Biochemist: The target is a regulator of ribonuclease activity B domain-containing protein from an Alteromonas species, possibly just one domain of it: MFFSLMAKAELFKRNTNGNLQVINALINAGSAPKNLHPIEHHFYCFEETCIEALKKKGEALGFKLANLGSNIEDGVVYWYGDLIKPEALGLSSINKTNIVMLQLAQDIGAEYDGWGTSVVK

The starting binder is a nanobody: QVQLQESGGGLVQAGGSLRLSCAGSGRILDIPLLAWFRQAPGKEREFVSSIVMISGNTVYRDSVKGRFTIARDNAANAVYLQMNSLKPEDTAVYYCAALRIRNGEHYWGQGTQVTVSS

Computed backbone of the complex, before any changes:
């Protein structure tokens, strides 16, 4: 674990400020927040073994790894993928999952790029 | 926030060596990828080397493989680029970067000049 306790608290605050905005946008677009949404958590990796670790650890947490790919930008190779689980649009549960995803990203050397989902009426 | 500062540049004869340092303020260890780029006058910035901070895995531009070595020193909150067998074509401003893929967000140092004379 390379995060201090203060660093984790700061990352948590940054992420949760945006979650309410996303949930409200989905509700305004017609989502029923109590229904299960296919919530996707987006990750970037800088080595292929990080994707393997993301799959293993993500599945142990009850998520499915999907939407895999790779790209090269200015000589830097990266991989991307999503951890997906059907869940209701609950602010508290999404905030809690964000902490888990941030910690996972730090543990495996990935970048956590937030979450998204489709409208579910 | 991450702030990066390069040092160790200078003037050296072909075949010589230099060691560049990239010191971070704040939590450089929170950044998953640190990299060195270089830019010669009138040319585009190009990738030189990178290191995945948690694993230590390294990548090198083909033209520097075997001559350059990137390494981290977590205790010093720093990354180094050891440059051996320098050639005039290595002349450039060298930049340290902490890279996030999300939204193309990058943190850059101000650069350090490396000049290799024939």

With both chains numbered sequentially, rather than by an antibody scheme, where do they meet?

Structural biologist: Around the target's Phe46, which touches the binder's Pro32 and Leu33 in CDR1, Val52 in CDR2 and Ile101 in CDR3. The binder also reaches target Glu47, Asp74 to Val76, and parts of the stretch from Ile108 to Asp113. All structures and binding outcomes here are computed, not measured.

Biochemist: Call the best design so far the template. Does changing binder valine 52 to aspartate and isoleucine 101 to tyrosine improve its affinity?

Structural biologist: No, predicted affinity drops. Val52 lies against target Phe46 and Glu47, and Ile101 against Tyr44, Phe46 and Tyr78. The mutant cannot be placed reliably. Aspartate may repel Glu47, or tyrosine may crowd the aromatic rings.

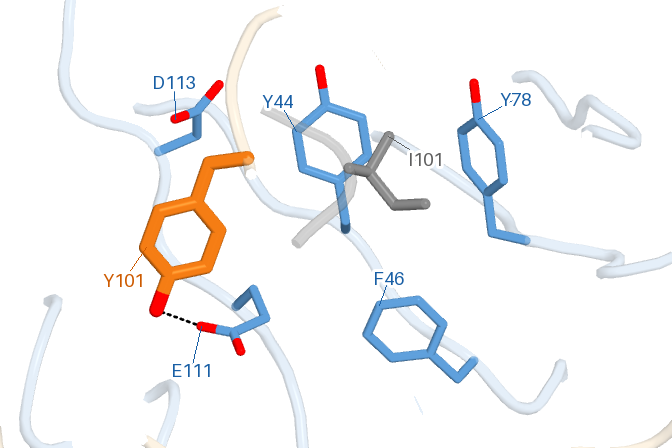
Isoleucine 101 to tyrosine near target Tyr44, Phe46 and Tyr78, with the old side chain gray, the new one orange and target residues blue. Throughout, dashed lines are the polar contacts of just the one model drawn; only those that persist from model to model count as bonds in the text.

Biochemist: Will arginine 27 to tryptophan, proline 32 to tyrosine and arginine 100 to asparagine let the binder engage more strongly?

Structural biologist: No, less strongly in the prediction, and its position becomes uncertain. In the template, Pro32 rests on target Phe46, Arg100 grazes Glu111 and Arg27 has no consistent partner. Losing the proline's fit is one possible cause.

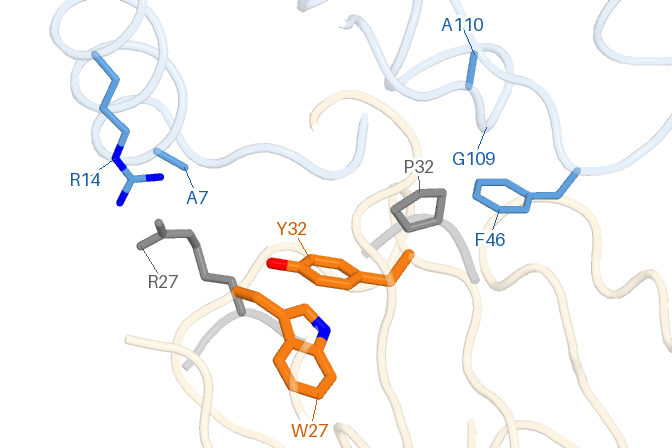
Proline 32 to tyrosine and arginine 27 to tryptophan, overlaid on the template's pose near target Arg14 and Phe46.

Biochemist: Do proline 32 to tryptophan and arginine 102 to asparagine compromise binding?

Structural biologist: Yes, they are predicted to. No dependable arrangement emerges, but the changes put a bulky ring where proline meets target Phe46 and remove the charge that pairs with target Asp113. Either could hurt.

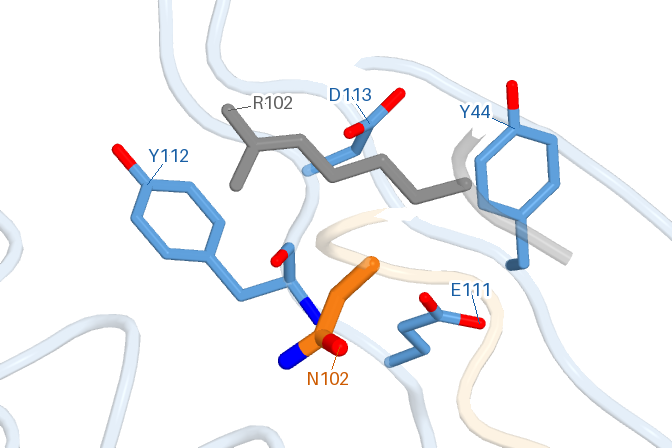
Arginine 102 to asparagine, overlaid on the template's pose near target Glu111 and Asp113.

Biochemist: Could you tell me whether proline 32 to asparagine alone improves affinity?

Structural biologist: No, computed affinity falls, and the placement is again unreliable. This isolates position 32. Proline's compact nonpolar ring probably suits target Phe46, and its restricted backbone may hold CDR1 in shape.

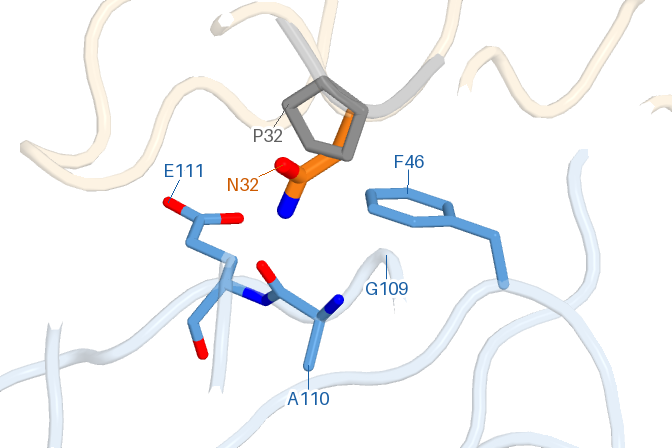
Proline 32 to asparagine, overlaid on the template's pose near target Phe46 and Ala110.

Biochemist: Will leucine 33 to tyrosine with arginine 100 to asparagine strengthen engagement?

Structural biologist: No, it is expected to weaken. Leu33 sits against target Phe46, where a larger, more polar side chain may fit poorly, while Arg100 only brushes Glu111. With two changes and no trustworthy structure, the cause stays open.

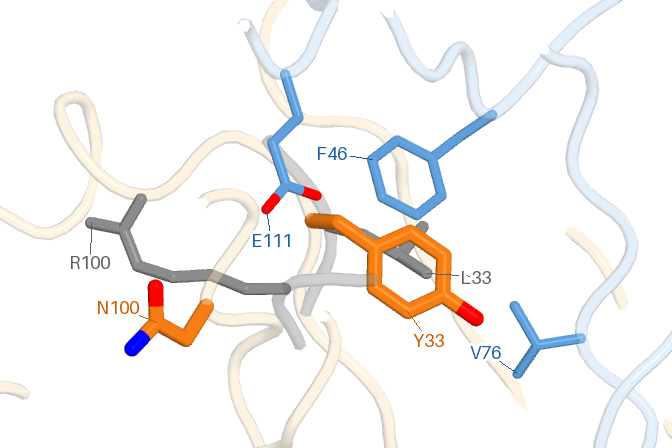
Leucine 33 to tyrosine and arginine 100 to asparagine, overlaid on the template's pose near target Phe46, Val76 and Glu111.

Biochemist: Does binding suffer with leucine 29 to phenylalanine, aspartate 30 to tyrosine and isoleucine 31 to glycine?

Structural biologist: Yes, modelled binding suffers, with no clear placement. Of the original three, only Asp30 steadily touches the target, at Phe3. Two new rings and a flexible glycine might disturb the loop leading into the binder's Pro32.

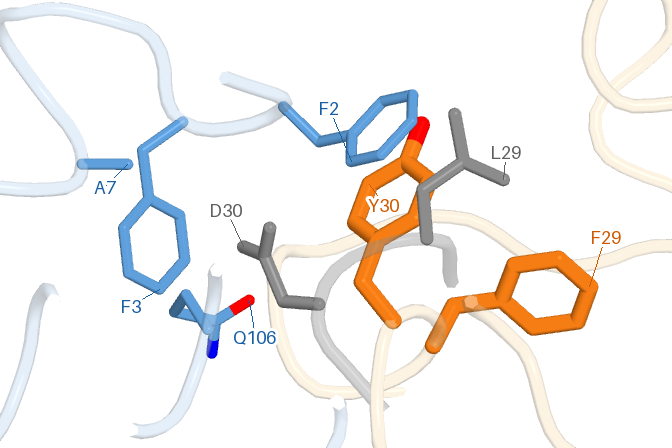
Aspartate 30 to tyrosine and leucine 29 to phenylalanine, overlaid on the template's pose near target Phe3 and Ala7.

Biochemist: Does isoleucine 31 to threonine raise affinity?

Structural biologist: Yes, predicted affinity improves, and this becomes the template. Neither side chain keeps a contact with the target, though binder Leu99 now meets target Val76. The benefit seems indirect, perhaps through how CDR1 settles around a smaller, polar residue.

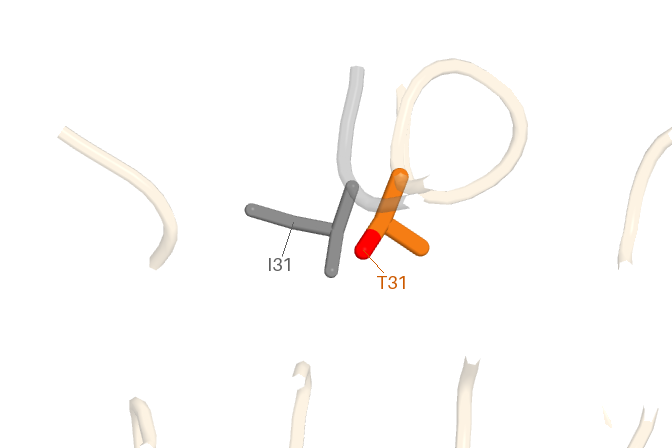
Isoleucine 31 to threonine, with no target residue near enough to draw.

Biochemist: Will proline 32 to histidine, isoleucine 54 to proline and arginine 102 to valine give a stronger hold?

Structural biologist: No, a far weaker one is predicted, with no reliable pose. In the template, Pro32 contacts target Phe46, Ala110 and Glu111, Ile54 contacts Ile108 and Gly109, and Arg102 forms a salt bridge with Asp113. The mutant probably undermines all three loops at once.

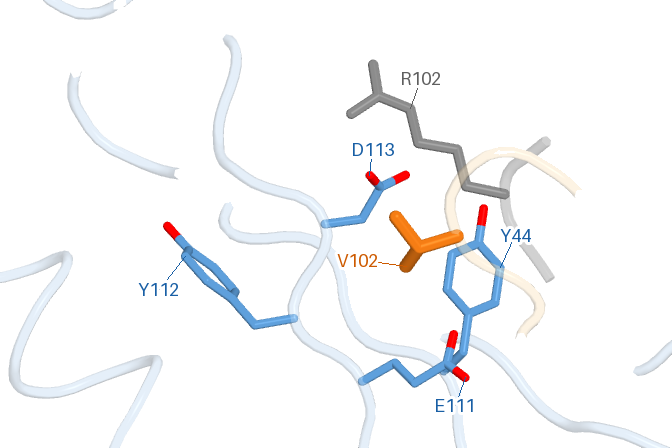
Arginine 102 to valine near target Tyr44, Glu111 and Asp113.

Biochemist: Do isoleucine 54 to valine, asparagine 57 to serine and arginine 100 to serine compromise binding?

Structural biologist: No, they are a predicted improvement, and all carry forward. Val54 keeps target Gly109 but lets go of Ile108. Ser57 hydrogen-bonds to target Glu47, which asparagine only skims in the template. Ser100 replaces a salt bridge to target Glu111 with a hydrogen bond, and Arg102 gains one to the backbone of target Tyr112. Smaller side chains may seat the loops better, though no single change can be credited.

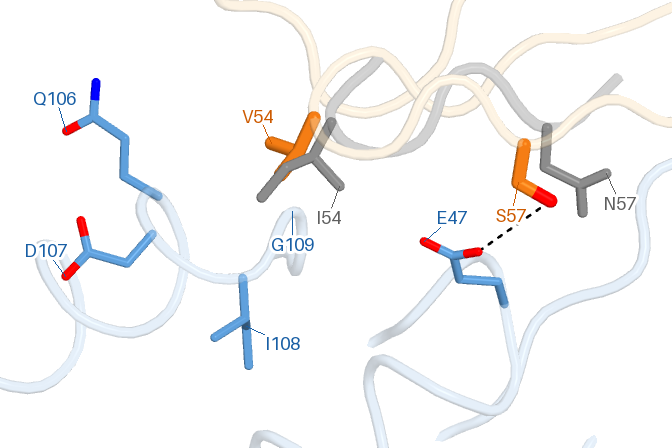
Isoleucine 54 to valine and asparagine 57 to serine near target Glu47, Ile108 and Gly109.

Biochemist: Is affinity better with leucine 29 to tyrosine, asparagine 103 to aspartate and glycine 104 to arginine?

Structural biologist: Yes, computed affinity rises, making this the template. None of these positions steadily touches the target, before or after. However, binder Arg102 trades its bond to target Tyr112 for packing against Tyr44 and a salt bridge with Glu111, so its new neighbours may reposition it.

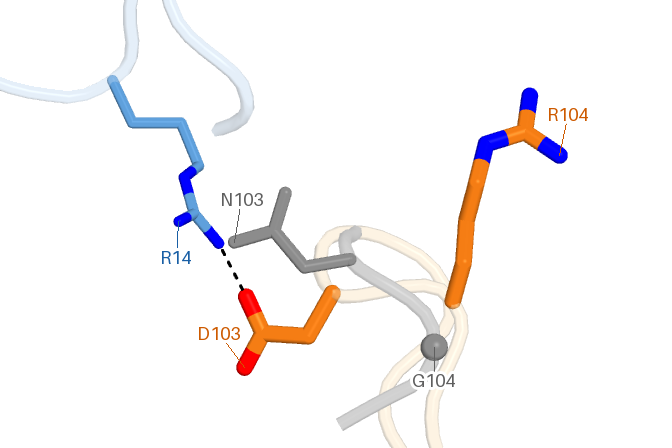
Asparagine 103 to aspartate and glycine 104 to arginine, with target Arg14.

Biochemist: Will valine 54 to leucine with isoleucine 101 to tryptophan make the binder engage more strongly?

Structural biologist: No, less strongly by prediction. Leu54 regains target Ile108, while Trp101 keeps isoleucine's partners and adds target Val76 and a hydrogen bond to Glu73. But the binder shifts: although Arg104 bonds to target Tyr44, Ser57 loses its bond to Glu47, and Arg102 loses Tyr44 and its Glu111 salt bridge. The added bulk seems to displace more useful contacts.

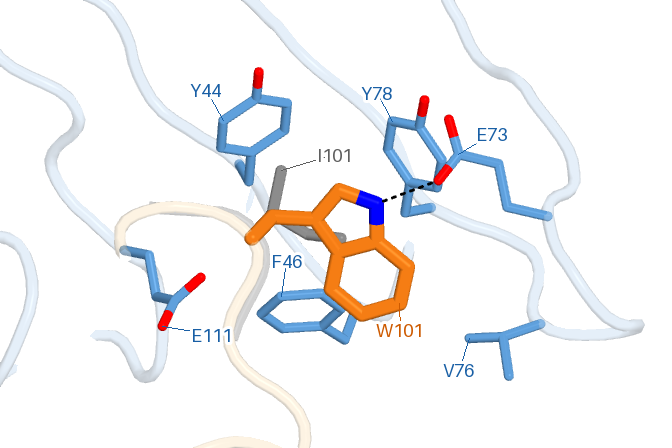
Isoleucine 101 to tryptophan near target Tyr44, Phe46, Glu73 and Tyr78, with the template overlaid on the new pose.

Biochemist: Does returning aspartate 103 to asparagine compromise binding?

Structural biologist: Yes, predicted binding weakens, so Asp103 stays. Neither residue has a stable target partner, so contacts don't explain it. The negative charge might act at longer range or help organize CDR3 around its other contacts.

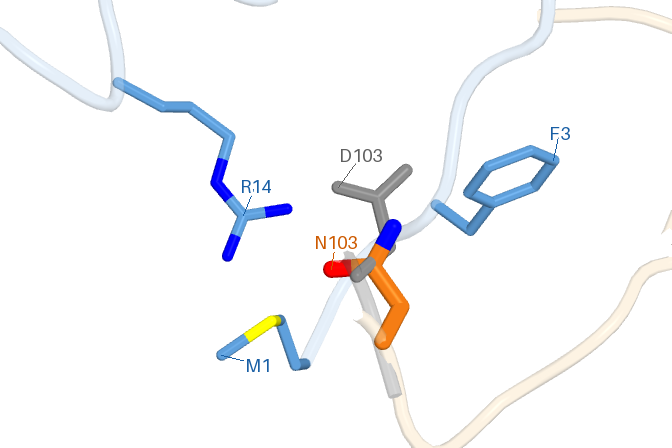
Aspartate 103 to asparagine near target Phe3 and Arg14, with the template overlaid on the new pose.

Biochemist: Do aspartate 30 to glutamate and leucine 99 to isoleucine improve affinity?

Structural biologist: Yes, modelled affinity improves, and both are kept. Asp30 has no steady partner by now, whereas the longer Glu30 grazes target Phe3 and Ala7. Ile99 retains target Val76 and adds Phe46, perhaps because its branching fits better. The pose shifts, bringing binder Pro32 against target Gly109 and binder Arg27 into a salt bridge with Glu10, albeit near the target's positive Arg14. Either change could be responsible.

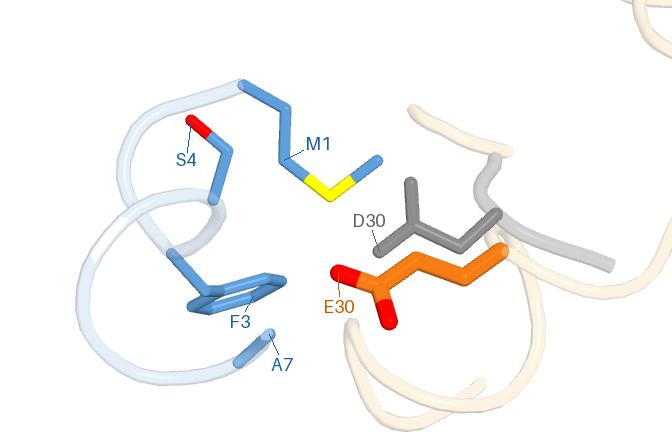
Aspartate 30 to glutamate near target Phe3 and Ala7, with the previous template overlaid on the new pose.

Biochemist: Will arginine 102 to phenylalanine strengthen engagement?

Structural biologist: No, it is predicted to be far weaker. Phenylalanine keeps the backbone hydrogen bond to target Glu111 and still touches Asp113, but loses the Glu111 salt bridge and Tyr44 contact. The binder moves, parting Arg27 from target Glu10 and Pro32 from Gly109. A nonpolar ring seems ill suited to this acidic patch.

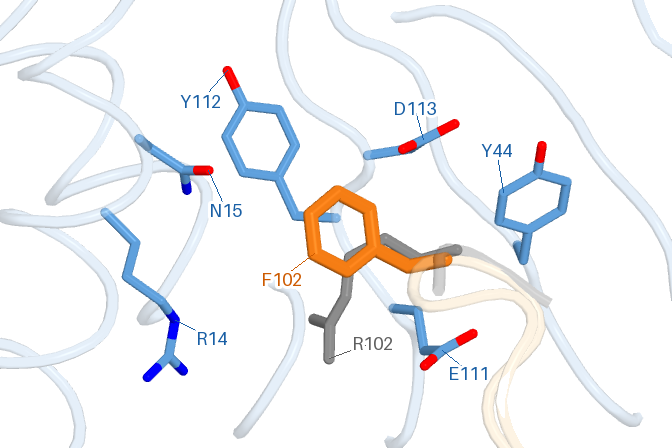
Arginine 102 to phenylalanine near target Tyr44, Glu111 and Asp113.

Biochemist: Does arginine 102 to asparagine, on its own, compromise binding?

Structural biologist: Yes, computed binding declines. Asparagine hydrogen-bonds to the backbone of target Tyr112, yet the pose shifts and the same contacts disappear as with phenylalanine. Polarity may soften the loss, but apparently cannot replace arginine's charge and reach.

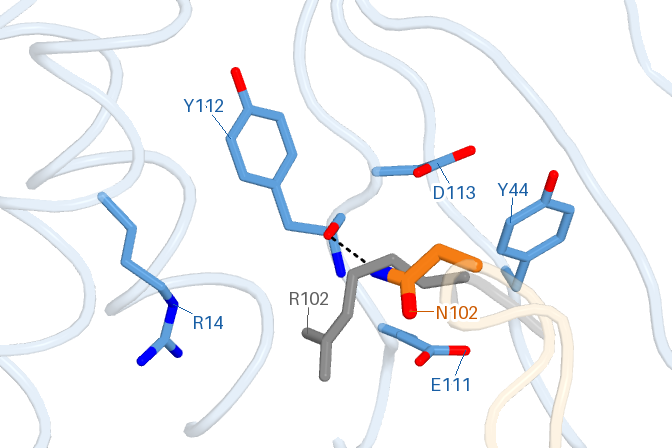
Arginine 102 to asparagine near target Glu111, Tyr112 and Asp113.

Biochemist: Does affinity improve with leucine 33 to glycine and arginine 104 to serine?

Structural biologist: No, predicted affinity drops sharply, leaving no credible placement. Arg104 has no regular target contact, so I suspect the removal of leucine's side chain from target Phe46, though this mutant doesn't separate the two.

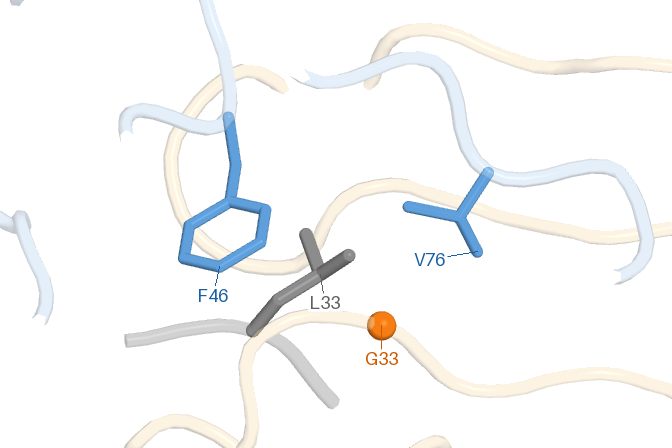
Leucine 33 to glycine near target Phe46 and Val76.

Biochemist: Will tyrosine 29 to arginine, serine 100 to glutamate and isoleucine 101 to leucine let it engage more strongly?

Structural biologist: No, much less strongly as modelled, and in a different pose. Position 29 remains without a steady partner. Ser100's hydrogen bond to target Glu111 gives way to a glutamate near Asp113, where repulsion is likely. Leu101 still meets the target's aromatic rings, but its backbone bonds to Tyr78 instead of Glu111.

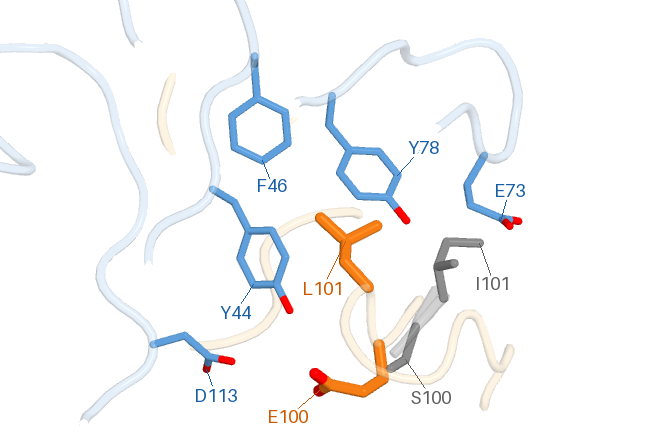
Isoleucine 101 to leucine and serine 100 to glutamate near target Phe46, Tyr78 and Asp113, with the template overlaid on the new pose.

Biochemist: Which design comes out best overall?

Structural biologist: The template carrying Tyr29, Glu30, Thr31, Val54, Ser57, Ile99, Ser100, Asp103 and Arg104. Its interface is confidently modelled, and it is predicted to bind far better than the start: QVQLQESGGGLVQAGGSLRLSCAGSGRIYETPLLAWFRQAPGKEREFVSSIVMVSGSTVYRDSVKGRFTIARDNAANAVYLQMNSLKPEDTAVYYCAAISIRDREHYWGQGTQVTVSS

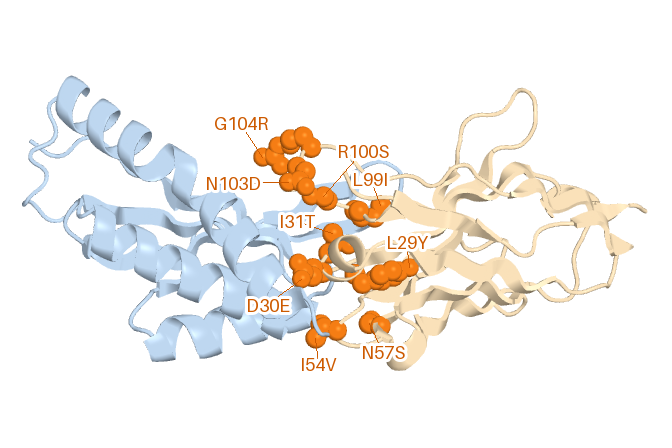
The final complex, with the target pale blue, the binder pale orange and side chains that differ from the start as orange spheres.

Biochemist: So what does this target want from a binder?

Structural biologist: The predictions favor moderately sized nonpolar side chains around target Phe46, supplied by binder Pro32, Leu33, Ile99 and Ile101, while framework Phe37 and Phe47 cover target Asp74 to Val76. Beside target Glu111 and Asp113 they favor arginine at 102, with aspartate next door at 103. Threonine at 31 also helps without a steady contact. Small hydrogen-bond donors appear to suit the target's acids, with binder Ser55 and Ser57 meeting Glu47 and Ser100 meeting Glu111.

The predictions argue most directly against replacing Pro32 or removing the charge at 102. Less certainly, since these next changes come in combinations, they disfavor large rings at 33 or 101, glycine at 33, and acids at 52 or 100.